The starting design is a nanobody of 112 residues, modelled against a helical face and a neighbouring strand of arginyl-tRNA synthetase from Flavobacterium.

Target sequence: MLFNTTYVDNAITREINTLLGKPYSFLKAIQLKGTGSHRMMIEEVSPHFRNVLNTNSDINYANIELRPKGIILHINKGLQNYSWIIPYFKLALFQSETLSIHADGMFIKFRNNQYVRKNYSFLAKILRLKEQFIQSDYVNISNT

Starting nanobody: EVQLVESGGGLVQAGGSLRLSCVASGIDLSDTWVAWYRQPPGNERDWVATINDEYTDYADSVKGRFTVSRDNAKNTLYLQMNSLEPEDTATYYCWDYPNSIWGQGTLVTVSS

Here is the predicted structure of the unmutated complex.
Amino acid sequence: MLFNTTYVDNAITREINTLLGKPYSFLKAIQLKGTGSHRMMIEEVSPHFRNVLNTNSDINYANIELRPKGIILHINKGLQNYSWIIPYFKLALFQSETLSIHADGMFIKFRNNQYVRKNYSFLAKILRLKEQFIQSDYVNISNT
Amino acid sequence: EVQLVESGGGLVQAGGSLRLSCVASGIDLSDTWVAWYRQPPGNERDWVATINDEYTDYADSVKGRFTVSRDNAKNTLYLQMNSLEPEDTATYYCWDYPNSIWGQGTLVTVSS
């Protein structure tokens, strides 16, 4: 689900919190060794995003925020900000020639440069948190 | 068909060493995020180590004792385990993050 988050909107904030949980507390963020990635350069997007991101901008950037139930991909396009909301059960993260994030048949591919490499520890953290969430969620479903 | 096959487990005395192997087929381990996990008897799976490209990372409990590596020519992931402790007793699994696939596991038993 993609929102325009250029300006604060309490209804959008509540919907994001419902889908992914609230932002981590300060203490939890310290335990996680940070909840925000360095930004990365967008190289390619799936057709859905081209209606939003294919403008006269030279380069669009994105960074990742951790939430209890998934991630937010914050996309910067000039003075505008968009937030792509991805629950863990929809998240696929591929690292072939380049990093790509997939959900709901949509994707964003990042330019393979030092900014992606600077995020390797953060990306590994996402993958561990996803595995932990999915394993915990399966146990809860089985017990009900 | 994607398969991960772990091997190299066994019984070893504390302070000993083992090298675990994970042979992959149907995927190329050189271009993906792969990890070692372990499941101690009666407990949940714990993360051990992750490798992608030049990046490696380890759980605090194994840092300095375990080394993850891979041989791209053999499409094989390794875990070198040194200075083994009884607390390292577990079934060890390799994990391919994009396909979310576990192998069958290989049992490591560390005796006092």

Numbering runs sequentially along each chain, with no antibody scheme. Every structure and binding effect described here is computed, and none is measured.

The binder's W33, in CDR1, lies against target Q95, Y120, L123, A124 and L127. In CDR2, Y55 rests on target Y120, S121 and A124, while D57 forms a salt bridge with target R128. In CDR3, Y97 meets target L127, P98 meets F94 on the strand, and W95 meets E131. The framework adds Y37 and W102 against target E131, and W47 against R128. Each trial alters the best design so far, called the template.

Trial 1 makes D31→W in CDR1 with D53→N and D57→E in CDR2, a predicted improvement on the template. D31 only grazes the target's Q95–S96 loop, whereas the broad ring of W31 rests on S96. Position 53 has no lasting contact in either form, and E57 preserves the salt bridge to target R128. Binder Y55 gains a hydrogen bond to target S121 but leaves A124. Better coverage of the loop may help, though no replacement can be credited alone. All three are carried forward.

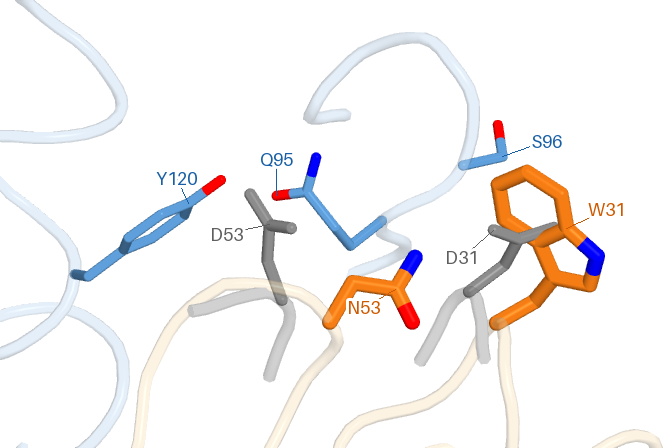
D31→W and D53→N beside target Q95, S96 and Y120, with old side chains in gray, new ones in orange and target residues in blue. Each close-up shows one of several predicted models, with close polar atoms joined by dashes; the description keeps to bonds found in a majority of the models.

In trial 2, the variant with N52→L in CDR2 and P98→N in CDR3 is predicted to perform better than the template. L52 settles against target Q95, which N52 hardly reaches. N98 gives up proline's contact with target F94, lies against A92, and hydrogen-bonds to the backbone of L93 and, through its own backbone, to K130. Binder W31 gains a backbone-to-backbone bond with target Q95, Y97 a backbone bond to K130, and W33 a contact with L93. These gains plausibly outweigh the loss of binder E54's contact with Y120 and Y55's bond to S121. Both replacements join the template.

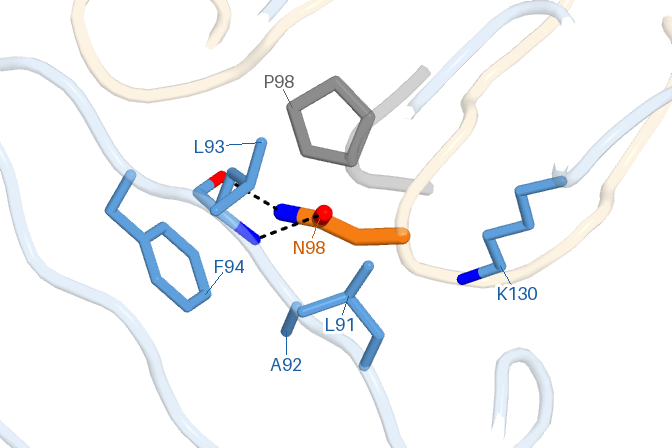
P98→N among target L91, A92, L93, F94 and K130.

If you make Y55→I in CDR2, as trial 3 does, predicted binding falls sharply. The tyrosine covers target Y120 and S121, and with isoleucine no reliable pose emerges. A short, branched side chain probably cannot stand in for a flat ring on this part of the helical face. The template keeps Y55.

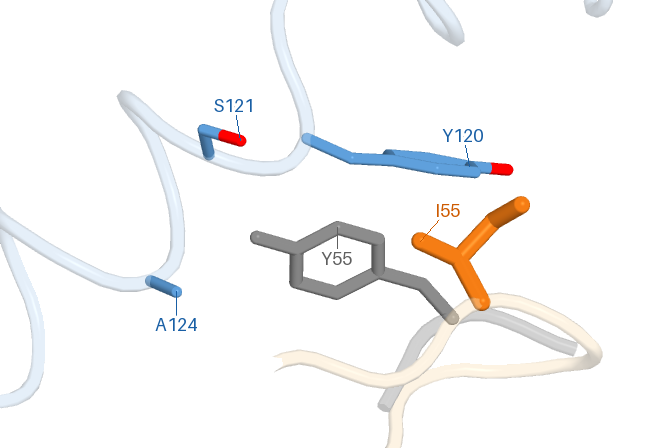
Y55→I beside target Y120, S121 and A124.

Carrying L52→F and Y55→E in CDR2 and N98→S in CDR3, the modelled complex of trial 4 appears far less stable than the template. The replacements disturb the contacts with target Q95, with Y120 and S121, and with the strand, respectively. The variant has no dependable placement, so their effects cannot be separated. None is kept.

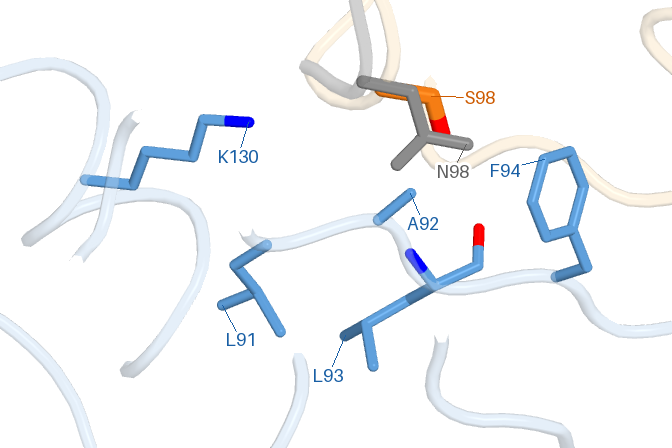
N98→S near target A92, L93, F94 and K130, with the variant laid onto the template's pose.

Trial 5 makes N98→F alone in CDR3, a predicted regression from the template. The ring lies against target L93, F94 and Q95, but the hydrogen bonds from this position to L93 and K130 disappear. Binder W31 also loses its backbone bond with target Q95, while W33 and L52 change partners and N53 gains a bond to Y120. A small amide that can pair with exposed backbone seems to suit this strand better than a bulky hydrophobic group. N98 stays.

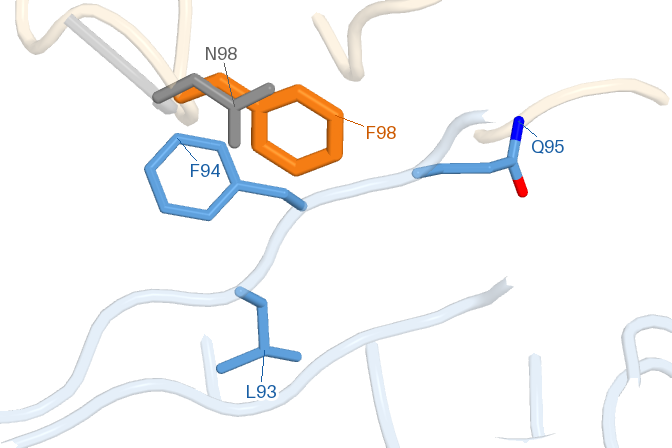
N98→F beside target L93, F94 and Q95, with the old binder laid onto the new pose.

In trial 6, the variant with N53→K, Y55→W and E57→Y, all in CDR2, is predicted to perform far worse than the template. K53 makes closer contact than asparagine, resting on target Q95 and bonding to the backbone of S96. However, W55 keeps only target Y120, and Y57 touches S121 in place of the salt bridge to R128. The lost charge pair and the altered ring may both cost more than lysine adds. The set is discarded.

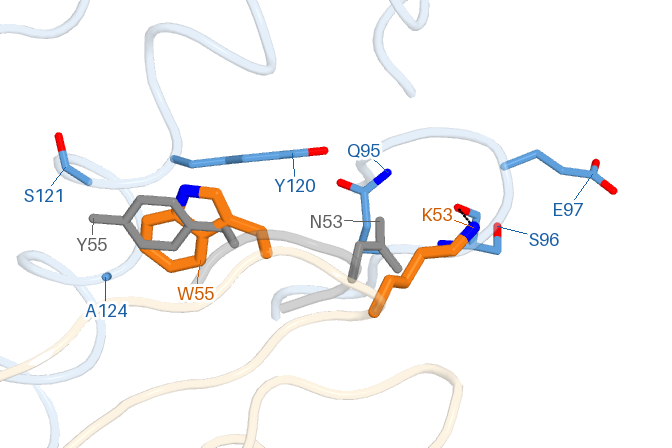
Y55→W and N53→K near target Q95, S96, Y120 and S121.

With N53→S in CDR2, in trial 7, expected binding stays about where it is. Asparagine brushes target Q95 and S96, and serine brushes only Q95. Exchanging small polar side chains with so little contact apparently matters little. The template retains N53.

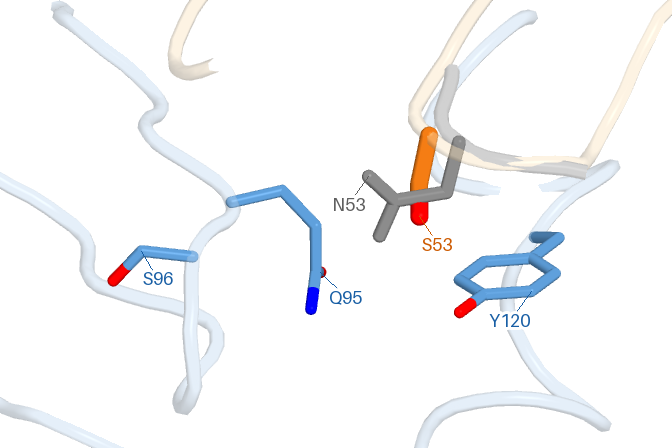
N53→S near target Q95, S96 and Y120.

Carrying W31→L and T32→S in CDR1 and N98→Y in CDR3, the computed complex of trial 8 appears much less stable than the template. L31 scarcely reaches target Q95, losing the backbone bond there and the contact with S96. Position 32 has no steady partner before or after. Y98 lies on target F94 and bonds to the backbone of Q95, abandoning A92, L93 and K130. The whole binder shifts, and its Y97 loses the bond to K130 as well. This echoes the trouble with a ring at 98, although the CDR1 replacements may share the blame. None is adopted.

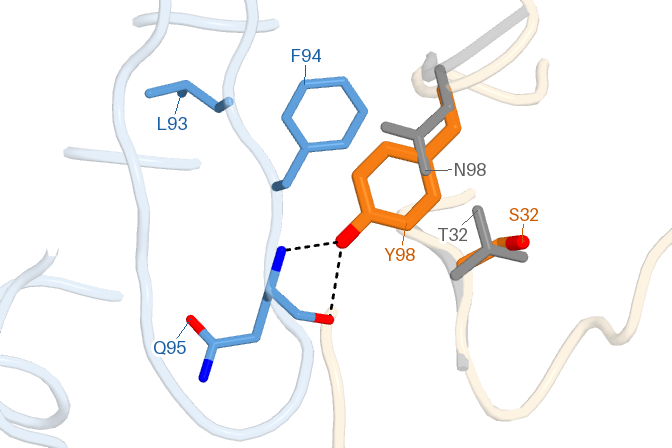
N98→Y and T32→S with target L93, F94 and Q95, the old binder laid onto the new pose.

Trial 9 makes Y55→L in CDR2, a large predicted regression from the template. Like isoleucine, leucine yields no trustworthy pose. Hydrophobicity alone therefore seems insufficient against target Y120 and S121, and tyrosine remains.

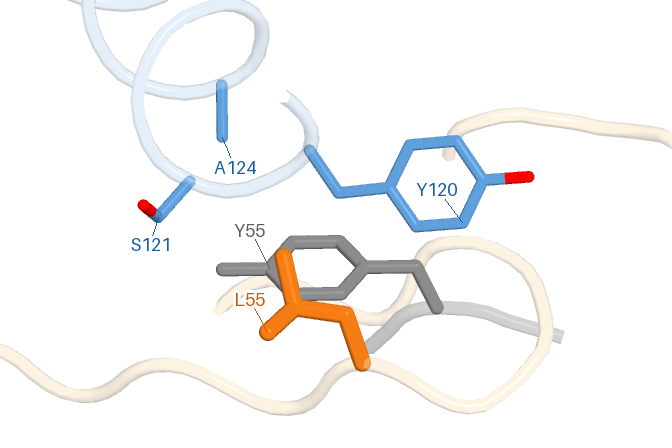
Y55→L beside target Y120, S121 and A124.

In trial 10, the variant with W33→E in CDR1 and N98→M in CDR3 is expected to perform far worse than the template. W33 sits on a nonpolar patch formed by target L93, L123, A124 and L127, where burying a carboxylate would be costly. Methionine, meanwhile, lacks the amide that suits the strand. Either could explain why the binder finds no convincing placement, and both are dropped.

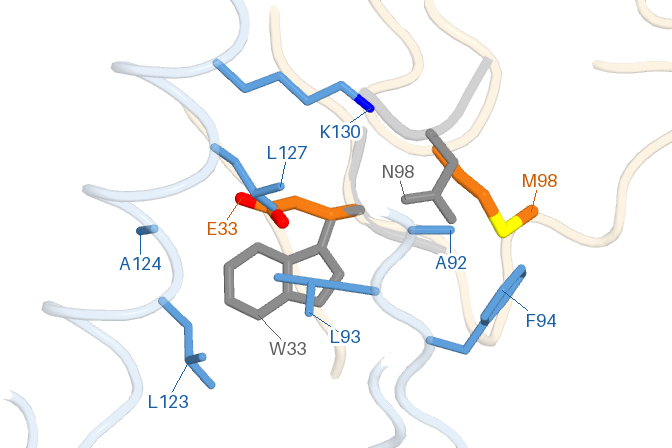
W33→E and N98→M near target L93, L123, A124, L127 and K130, with the variant laid onto the template's pose.

If you make L52→P in CDR2 with Y97→D and N98→D in CDR3, as in trial 11, predicted binding drops steeply. No reliable pose remains, so any explanation is tentative. Proline may distort the loop that meets target Q95. D97 removes the ring lying on target L127 and E131 and brings a negative charge near that glutamate, while the side chain of D98 cannot donate a hydrogen bond to the L93 backbone. The template is unchanged.

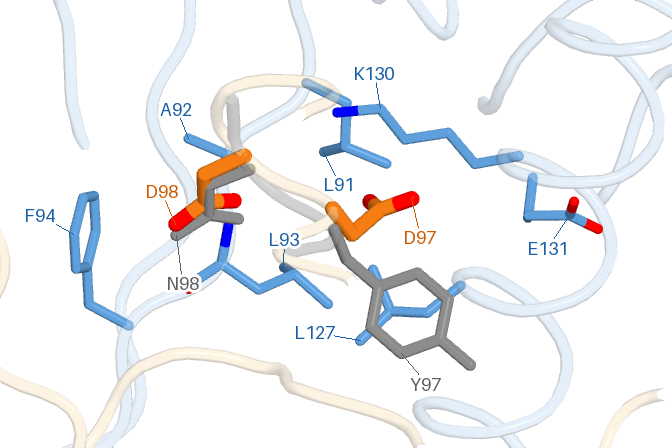
N98→D and Y97→D near target L93, L127, K130 and E131, with the variant laid onto the template's pose.

Carrying only Y55→E in CDR2, the modelled complex of trial 12 appears far less stable than the template. Again the binder cannot be placed with confidence, so this replacement alone could account for trial 4. Neither aliphatic nor acidic side chains seem to reproduce tyrosine's fit on target Y120 and S121. Y55 is retained.

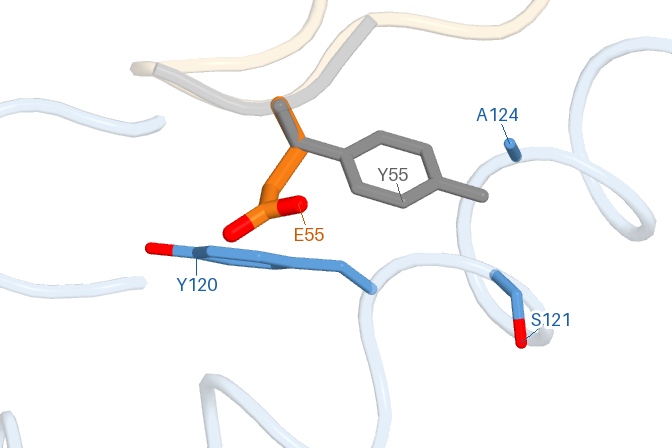
Y55→E near target Y120, S121 and A124, with the variant laid onto the template's pose.

Trial 13 combines S30→T in CDR1 with E57→Y in CDR2, a predicted regression from the template. T30 loses serine's faint contact with target Q95. Y57 spreads over target Y120, S121 and A124, but the salt bridge to R128 is gone and binder Y55 comes off S121. As in trial 6, the extra ring seems a poor exchange for the charge pair, though neither trial isolates it. Both replacements are set aside.

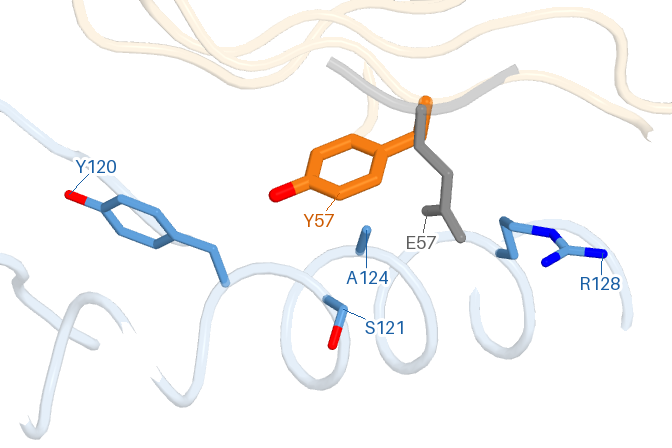
E57→Y among target Y120, S121, A124 and R128.

In trial 14, the variant with N53→I in CDR2 and Y97→W and S100→I in CDR3 is predicted to perform worse than the template. I53 and I100 turn glancing contacts into firmer ones with target Q95 and I134, respectively. W97 leaves target E131 and reaches L91, A92, L93, I126, L127 and K130, keeping its backbone bond to K130 and adding a bond to the backbone of L127. Binder W33 loses target L93, and N98 its bond to K130. With so much contact gained, these losses do not clearly explain the outcome. The template stands.

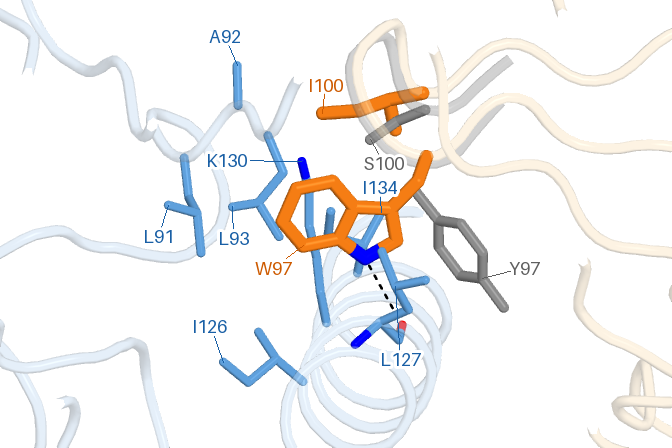
Y97→W and S100→I among target L91, A92, L93, I126, L127, K130 and I134.

With W33→I in CDR1, in trial 15, predicted binding rises sharply. Isoleucine keeps target L93 and L127, releases L123 and A124, and takes up F94 and Q95. Binder L52 moves from target Q95 to L123, and the backbones of binder L29 and N53 now hydrogen-bond to Q95. The smaller side chain, still nonpolar, probably lets the neighbouring loops settle more closely. The gain comes even though binder W31 leaves target S96 and N98 loses its bond to K130. I33 is kept.

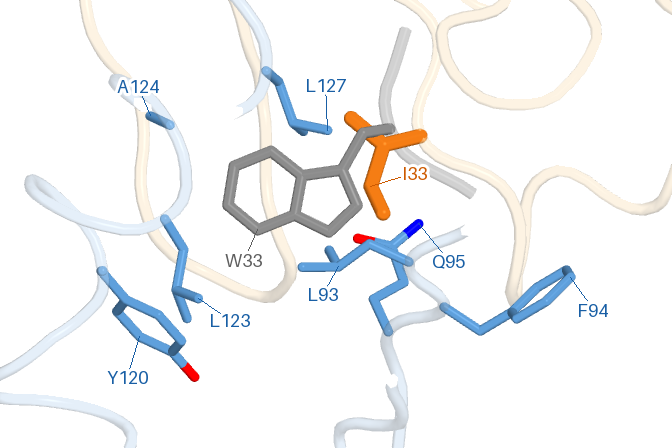
W33→I among target L93, F94, Q95, Y120, L123, A124 and L127.

This last variant is the best overall. It carries D31→W, W33→I, N52→L, D53→N, D57→E and P98→N, and is predicted to bind far better than the starting design, with a confidently modelled interface.

Final nanobody: EVQLVESGGGLVQAGGSLRLSCVASGIDLSWTIVAWYRQPPGNERDWVATILNEYTEYADSVKGRFTVSRDNAKNTLYLQMNSLEPEDTATYYCWDYNNSIWGQGTLVTVSS

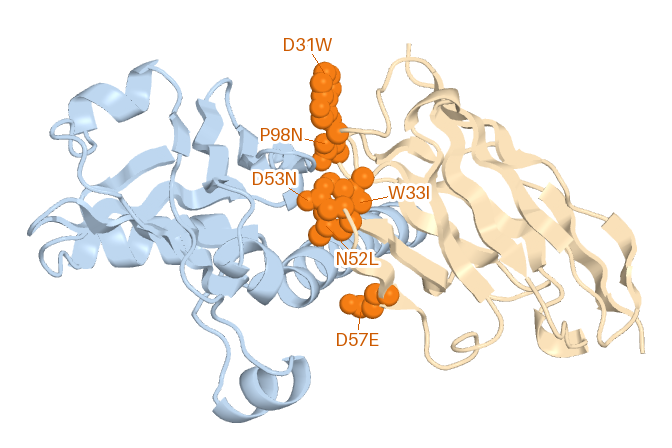
The whole final complex, with the target in pale blue, the binder in pale orange and side chains that differ from the start as orange spheres.

Against this target, the predictions favor a compact hydrophobic side chain at binder position 33, between target L93 and L127, and tyrosine at 55, over Y120 and S121. They favor asparagine at 98 to pair with the strand backbone and, less certainly, an acidic residue at 57 facing R128. The best design also has leucine at 52 against target Y120 and L123, and tyrosine at 97 on L127 and E131, supported by the aromatic Y37, W47, W95 and W102 along the helical face. Target Q95 serves as a hydrogen-bonding hub for the backbones of binder L29, W31 and N53 and for framework R70.

The predictions argue most clearly against aliphatic or acidic residues at 55 and a bulky ring at 98. Acids at 33 or 97, and tyrosine at 57, also look unpromising, although they appear only alongside other replacements. Larger side chains and added contacts are no guarantee of better predicted binding on this surface.